The starting design is a nanobody that sits against a DUF4833 domain-containing protein from Bacteroidota, using its CDR loops and one face of its framework. All structures here are models, and every effect on binding is a computed estimate that no experiment has checked.

Target sequence: MIKFIFKSVLLLSFGLLSTGLRVAPEDKILFSIGRSKDANEIYYSLNLDKYNRLNAENPIQVYWIKRTRKSKIVPLTWIQQKFAYGIVYLSKSENYAKFRLAAYDKRVFELKKNKNNEFRVFTMSNNVEVEVDRVFIYITGGTFWIPKIPKVELYATLSRTDKKIKETIIP

Starting nanobody: EVQLVESGGGLVQAGGSLRLSCAASGSTFSDSAVGWYRQAPGKQRVVVASIMPDGSTHYSNSVKGRFTISRDNAKNTVYLQMNSLKPEDTAVYYCWLAPSIFDDYWGQGTQVTVSS

Residues are numbered sequentially along each chain, without an antibody numbering scheme. In CDR3, Ile101 and Phe102 nestle among hydrophobic target residues, including Ala84, Tyr85, Phe144 and Pro147. Next to them, Asp103 forms salt bridges with target Arg35 and Lys37, and Asp104 forms one with target Lys66. CDR1, CDR2 and the framework cover the target's Thr77, Trp78, Ile79 and Phe144. This design is the first baseline, the best so far against which a trial is judged.

## Trial 1: position 33

Following p.Ala33Asp in CDR1, the complex shows severely impaired predicted binding. Ala33 rests against target Phe144, whereas the aspartate finds no stable partner. The nanobody shifts, and its Pro53 also leaves Phe144. A charge may be hard to accommodate beside that ring in this design, and the swap is dropped.

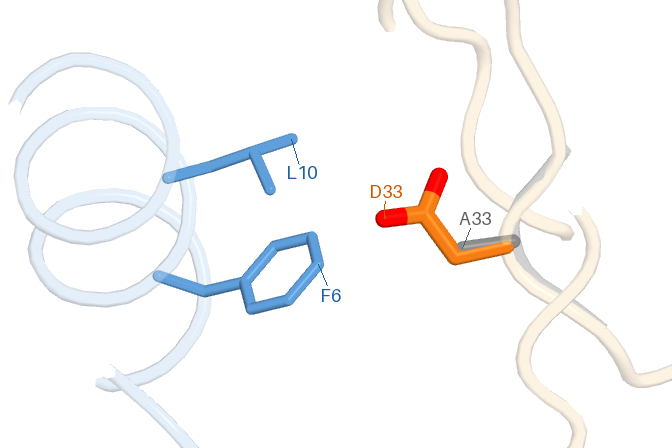
The p.Ala33Asp swap near target Phe6 and Leu10, with the old binder laid onto the new pose, the old side chain gray, the new one orange and target residues blue. These views use one predicted model apiece and draw its polar contacts as dashes; only those that persist from model to model count as bonds in the text.

## Trial 2: positions 31, 58 and 100

The variant with p.Asp31Gly, p.His58Asn and p.Ser100Asn is a keeper, predicted to bind better. In CDR3, Asn100 settles against target Phe144, which serine only grazed. Position 31 in CDR1 stays marginal, and position 58 in CDR2 loosens its hold on target Trp78.

The binder's Met52 gains target Trp78, Phe144 and Trp145, although Ile101 loses target Pro147 and Asp104 loses a hydrogen bond to target Gln80. Closer aromatic packing may explain the gain, but no single swap can take the credit. All three enter the baseline.

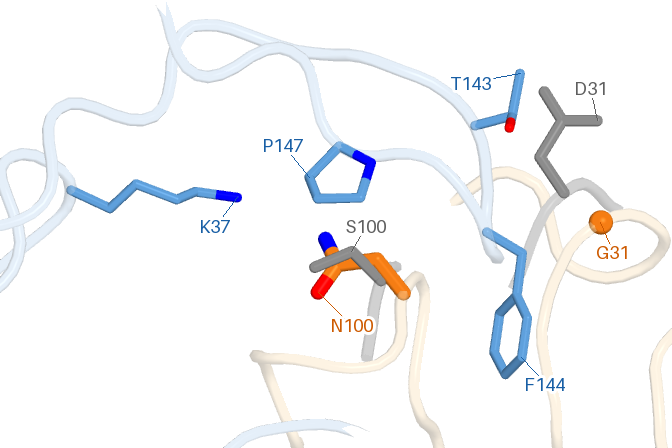
The p.Ser100Asn and p.Asp31Gly swaps with target Lys37, Thr143, Phe144 and Pro147.

## Trial 3: positions 32, 53 and 100

According to the prediction, p.Ser32Thr, p.Pro53Ser and p.Asn100Arg together make the binder much worse at holding the target. The model cannot place the variant reliably. In the baseline, Ser32 has no lasting contact, while Pro53 and Asn100 both lean on target Phe144. Losing proline's rigidity or adding a long, charged arginine could disturb that patch, but the causes cannot be separated. None is kept.

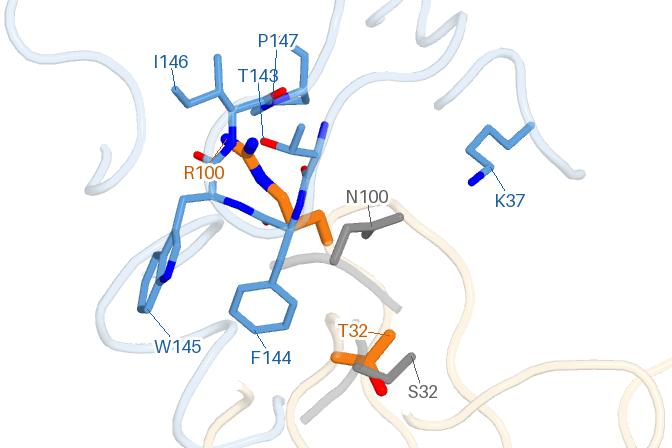
The p.Asn100Arg and p.Ser32Thr swaps laid onto the earlier pose, near target Lys37, Phe144, Trp145 and Pro147.

## Trial 4: position 33

The predicted affinity of the p.Ala33Asp variant, set against the current baseline, comes out behind. This time the aspartate keeps alanine's contact with target Phe144, but the pose shifts again. The binder's Met52, Pro53 and Trp96 lose target Trp78, Phe144 and Ile79, respectively. New contacts with target Arg69, Val74 and Gln80 apparently fail to compensate, so Ala33 stays.

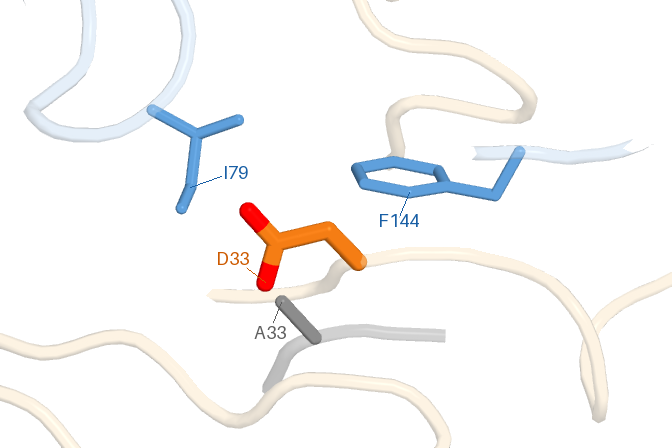
The p.Ala33Asp swap with target Ile79 and Phe144.

## Trial 5: positions 31, 101 and 104

With p.Gly31Val, p.Ile101His and p.Asp104Tyr, affinity is estimated to be far lower than the baseline's. No dependable binding arrangement emerges. Ile101 normally touches target Ile79, Phe83, Ala84, Phe144 and Trp145, a greasy setting that may suit histidine poorly. However, the variant also gives up Asp104's salt bridge to target Lys66 and adds bulk at position 31, so the blame is uncertain. The set is discarded.

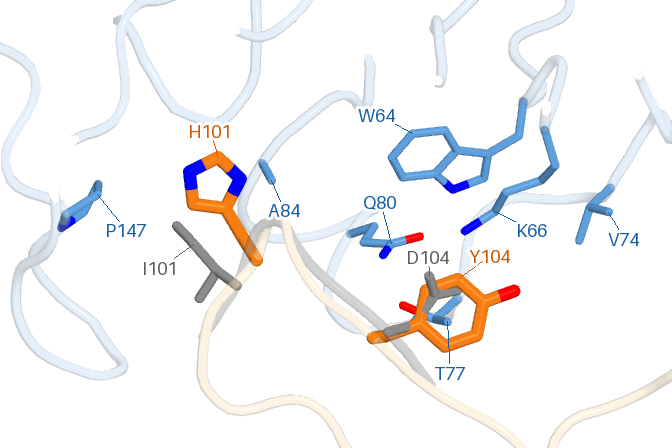
The p.Ile101His and p.Asp104Tyr swaps laid onto the earlier pose, near target Trp64, Lys66, Gln80, Ala84 and Pro147.

## Trial 6: position 100

With p.Asn100His, the modelled complex holds about as well as before. Histidine keeps asparagine's contact with target Phe144 and also reaches Ile139 and Pro147. Elsewhere there are trades: the binder's Tyr105 meets target Lys37, but Asp103 loses its salt bridge to that lysine and Met52 leaves target Trp78. These changes may cancel out, and Asn100 remains.

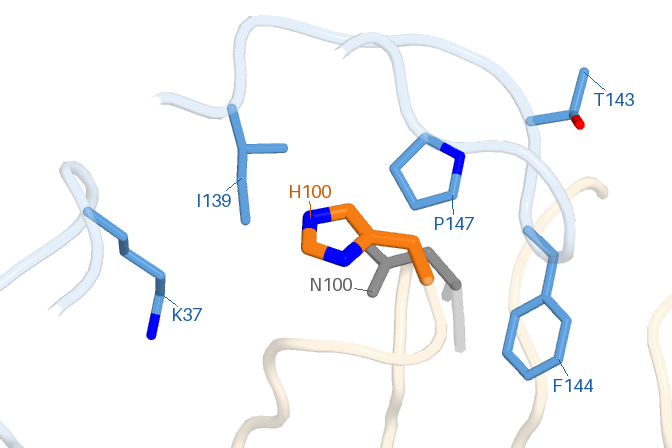
The p.Asn100His swap with target Ile139, Phe144 and Pro147.

## Trial 7: position 104

Following p.Asp104Ile in CDR3, the complex shows improved predicted binding. Aspartate pairs with target Lys66 and touches Thr77, while isoleucine lies against target Trp64 instead. The framework's Tyr37 gains target Val74 and Pro75, with a hydrogen bond to the Pro75 backbone. Some packing on target Trp78 and Ile79 is lost.

An exposed salt bridge can be worth little, because water already satisfies both charges. Covering a tryptophan with a hydrophobic side chain plausibly pays more here. Ile104 joins the baseline.

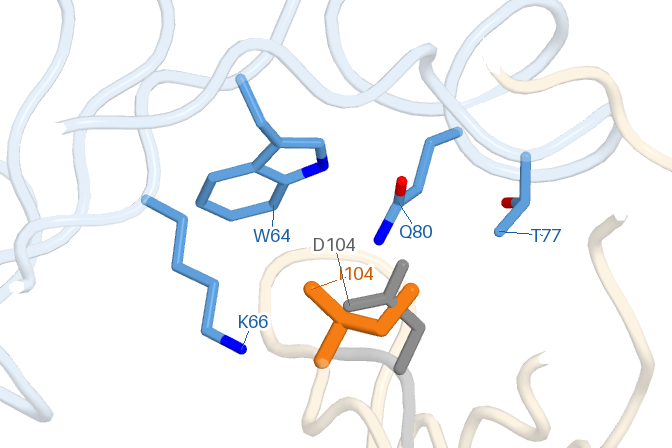
The p.Asp104Ile swap with target Trp64, Lys66, Thr77 and Gln80.

## Trial 8: positions 31, 58 and 100

The variant with p.Gly31Asp, p.Asn58His and p.Asn100Phe is one to drop, predicted to bind far worse. The first two swaps restore starting residues: Asp31 still only brushes target Phe144, and His58 adds a hydrogen bond to target Trp78. Phe100 keeps target Pro147 but trades Phe144 for Gly141, Gly142 and Thr143.

The binder's Ile101 gains contacts, while Val47 and Ser60 lose target Trp78 and Phe102 loses target Ile137. The large ring may sit poorly against the target loop, though this trial cannot single it out.

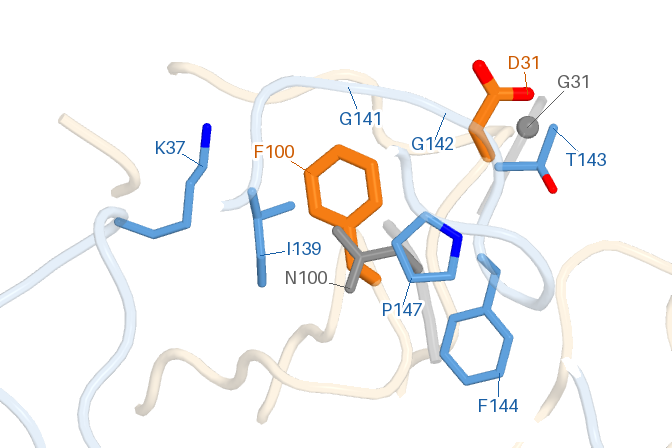
The p.Asn100Phe and p.Gly31Asp swaps with the target's Gly141 to Phe144 stretch and Pro147.

## Trial 9: position 101

The model predicts that p.Ile101Gln leaves the binder far less able to hold the target. Glutamine still touches target Ala84 and Phe144, and it hydrogen bonds to the Phe83 backbone. But it loses isoleucine's contact with target Trp145 and its backbone hydrogen bond to Phe144. The pose shifts, taking the binder's Tyr37 from target Val74 and Pro75 to Thr77 and Trp78.

This lone swap suggests the site needs a hydrophobic side chain, which also fits the histidine result in trial 5. Ile101 stays.

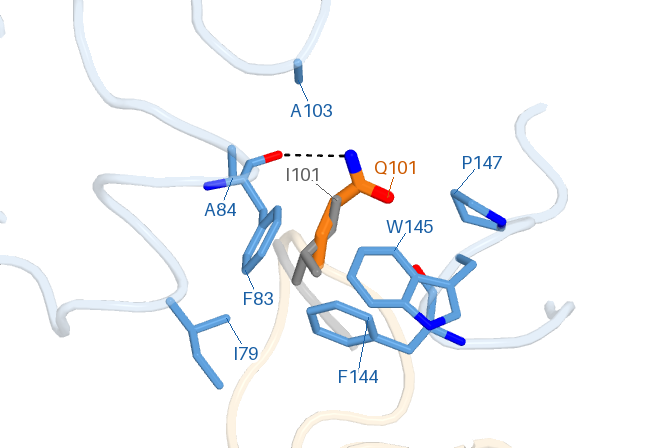
The p.Ile101Gln swap with target Phe83, Ala84, Phe144 and Trp145.

## Trial 10: position 52

For p.Met52Phe in CDR2, computed affinity comes out far behind the baseline. Phenylalanine retains methionine's contacts with target Ile79, Phe144 and Trp145, and adds Trp78. Yet the binder's Tyr37 again leaves target Val74 and Pro75. A flexible methionine can mould itself between aromatic residues, whereas a rigid ring may force its neighbours to adjust. Met52 is retained.

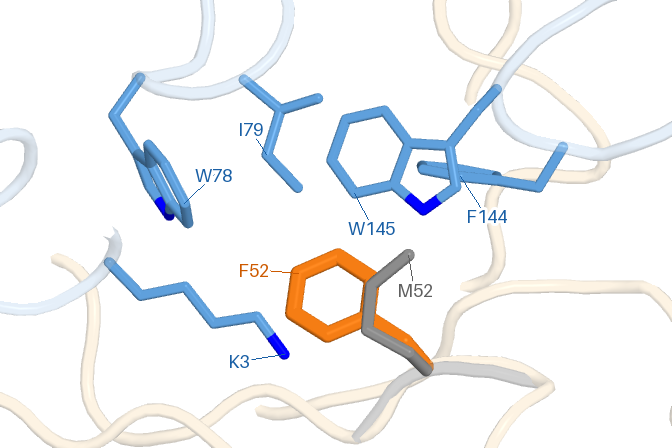
The p.Met52Phe swap with target Trp78, Ile79, Phe144 and Trp145, the old binder laid onto the new pose.

## Trial 11: position 50

The affinity of the p.Ser50Val variant is estimated to fall well below the baseline's. This CDR2 serine only skims target Trp78, and valine makes fuller contact with it. The contacts do not explain such a large loss, although a branched side chain might be awkward here. Ser50 stays.

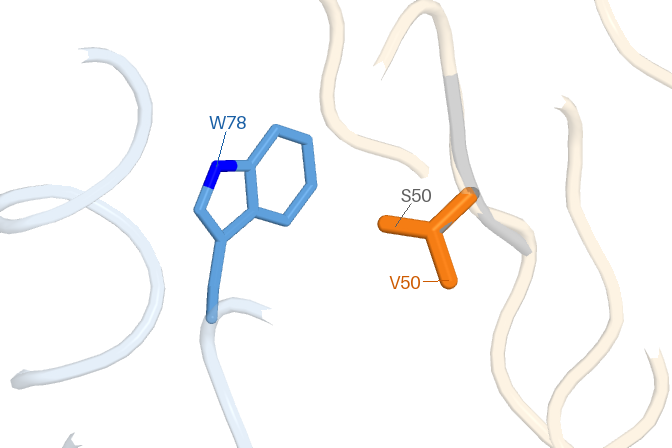
The p.Ser50Val swap beside target Trp78, with the old binder laid onto the new pose.

## Trial 12: position 33

Owing to p.Ala33Asp, the complex is predicted to strengthen. Aspartate touches target Phe144 as alanine does, and this time the pose holds. The binder's Ser50 gains target Trp78, while Ser60 loses it and Pro53 leaves target Phe144. These small exchanges offer no clear reason for the gain.

The same swap loses in trials 1 and 4, where the nanobody shifts. This baseline differs from trial 4's only by Ile104, which may steady the pose enough to accommodate the aspartate. Asp33 is carried forward.

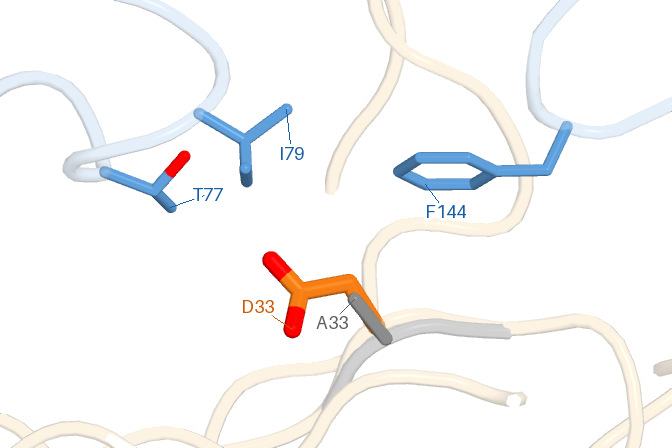
The p.Ala33Asp swap with target Thr77, Ile79 and Phe144, the old binder laid onto the new pose.

## Trial 13: position 59

Following p.Tyr59Asn in CDR2, predicted binding is essentially unchanged. Both side chains sit at the fringe of target Trp78, and the binder's neighbouring Ser60 regains contact with it. The tyrosine ring seems to contribute little, but with no gain the swap is not adopted.

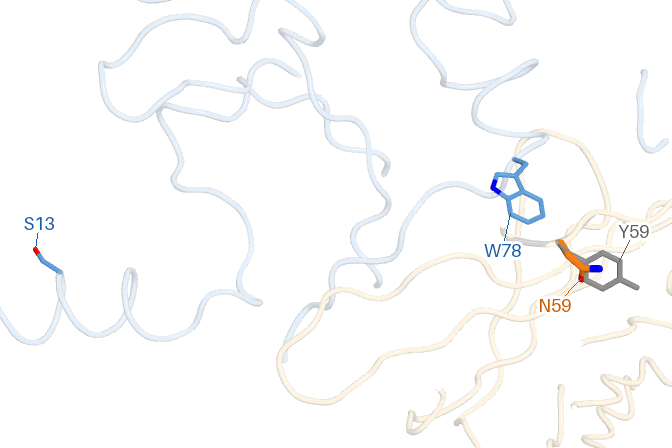
The p.Tyr59Asn swap with target Ser13 and Trp78.

## Trial 14: position 59

The p.Tyr59Met variant brings no real gain or loss in predicted binding. Methionine, like tyrosine, only grazes target Trp78. Aromatic, polar and flexible hydrophobic residues all fare alike here, as suits a peripheral position. Tyr59 remains.

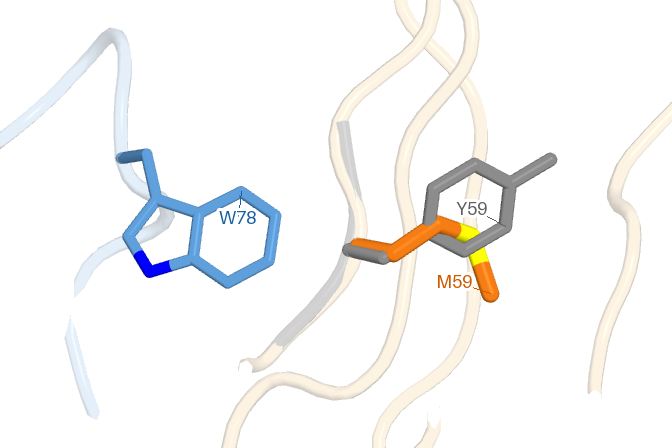
The p.Tyr59Met swap near target Trp78, with the old binder laid onto the new pose.

## Trial 15: position 57

According to the prediction, p.Thr57Val makes the binder about as good at holding the target as before. Neither residue at this CDR2 position has a lasting target contact, so replacing a hydroxyl with a methyl probably matters little. A new backbone hydrogen bond between the binder's Asp103 and target Gln80 brings no evident benefit. The baseline stands.

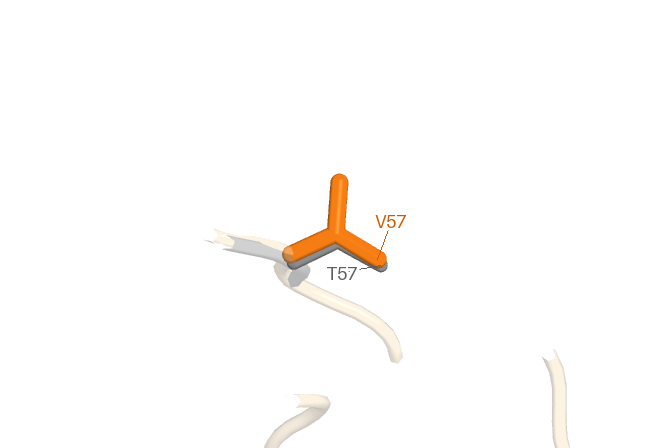
The p.Thr57Val swap, with no target residue close enough to be drawn.

## Trial 16: position 105

The predicted affinity of the p.Tyr105Arg variant comes out roughly even with the baseline. This CDR3 tyrosine has no consistent partner, and arginine just reaches target Lys37 and Asp38. Such glancing contact with a pair of opposite charges probably offers little, and the swap is left out.

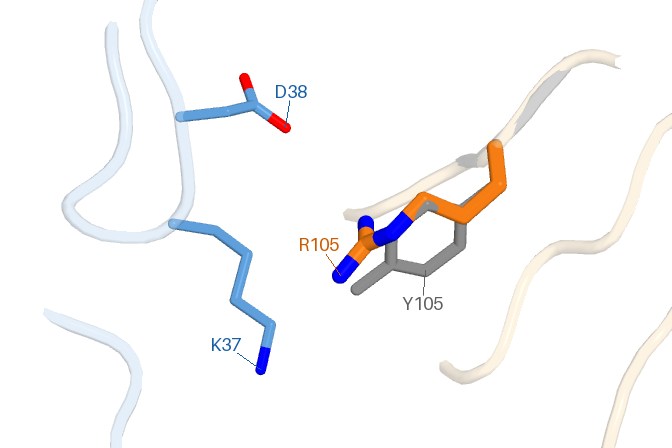
The p.Tyr105Arg swap with target Lys37 and Asp38.

## The resulting design

The best design comes from trial 12 and carries p.Asp31Gly, p.Ala33Asp, p.His58Asn, p.Ser100Asn and p.Asp104Ile. It is predicted to bind far better than the start, with a confidently modelled interface.

Final nanobody: EVQLVESGGGLVQAGGSLRLSCAASGSTFSGSDVGWYRQAPGKQRVVVASIMPDGSTNYSNSVKGRFTISRDNAKNTVYLQMNSLKPEDTAVYYCWLAPNIFDIYWGQGTQVTVSS

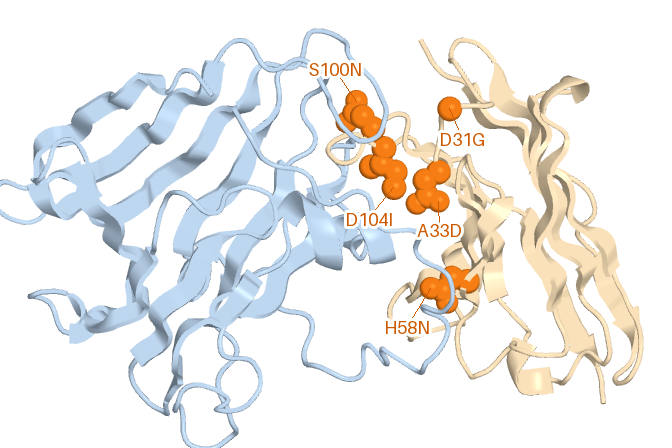
The whole final complex, with the target pale blue, the binder pale orange and side chains that differ from the start as orange spheres.

## What this target wants

The predictions favor a hydrophobic CDR3 core. The binder's Ile101 lies against target Ala84, Phe144, Trp145 and Pro147, and Phe102 sits among target Tyr85, Ile137, Ile139 and Ile149. Both also make backbone hydrogen bonds. Beside them, Asp103 supplies a salt bridge to target Arg35, while position 104 does better with isoleucine on target Trp64 than with aspartate on Lys66.

Around that core, the models favor flexible methionine at binder position 52, small serine at 50, and asparagine or histidine at 100. The framework's Tyr37 against target Val74 and Pro75 accompanies the best designs. Asp33 helps only in the design that already has Ile104, and positions 57, 59 and 105 tolerate the swaps tried without benefit.

The predictions argue against a polar residue at binder position 101 and against extra bulk at 50 or 52, even when it adds contact with target Trp78. They favor judging each swap by how the whole interface responds in the design at hand.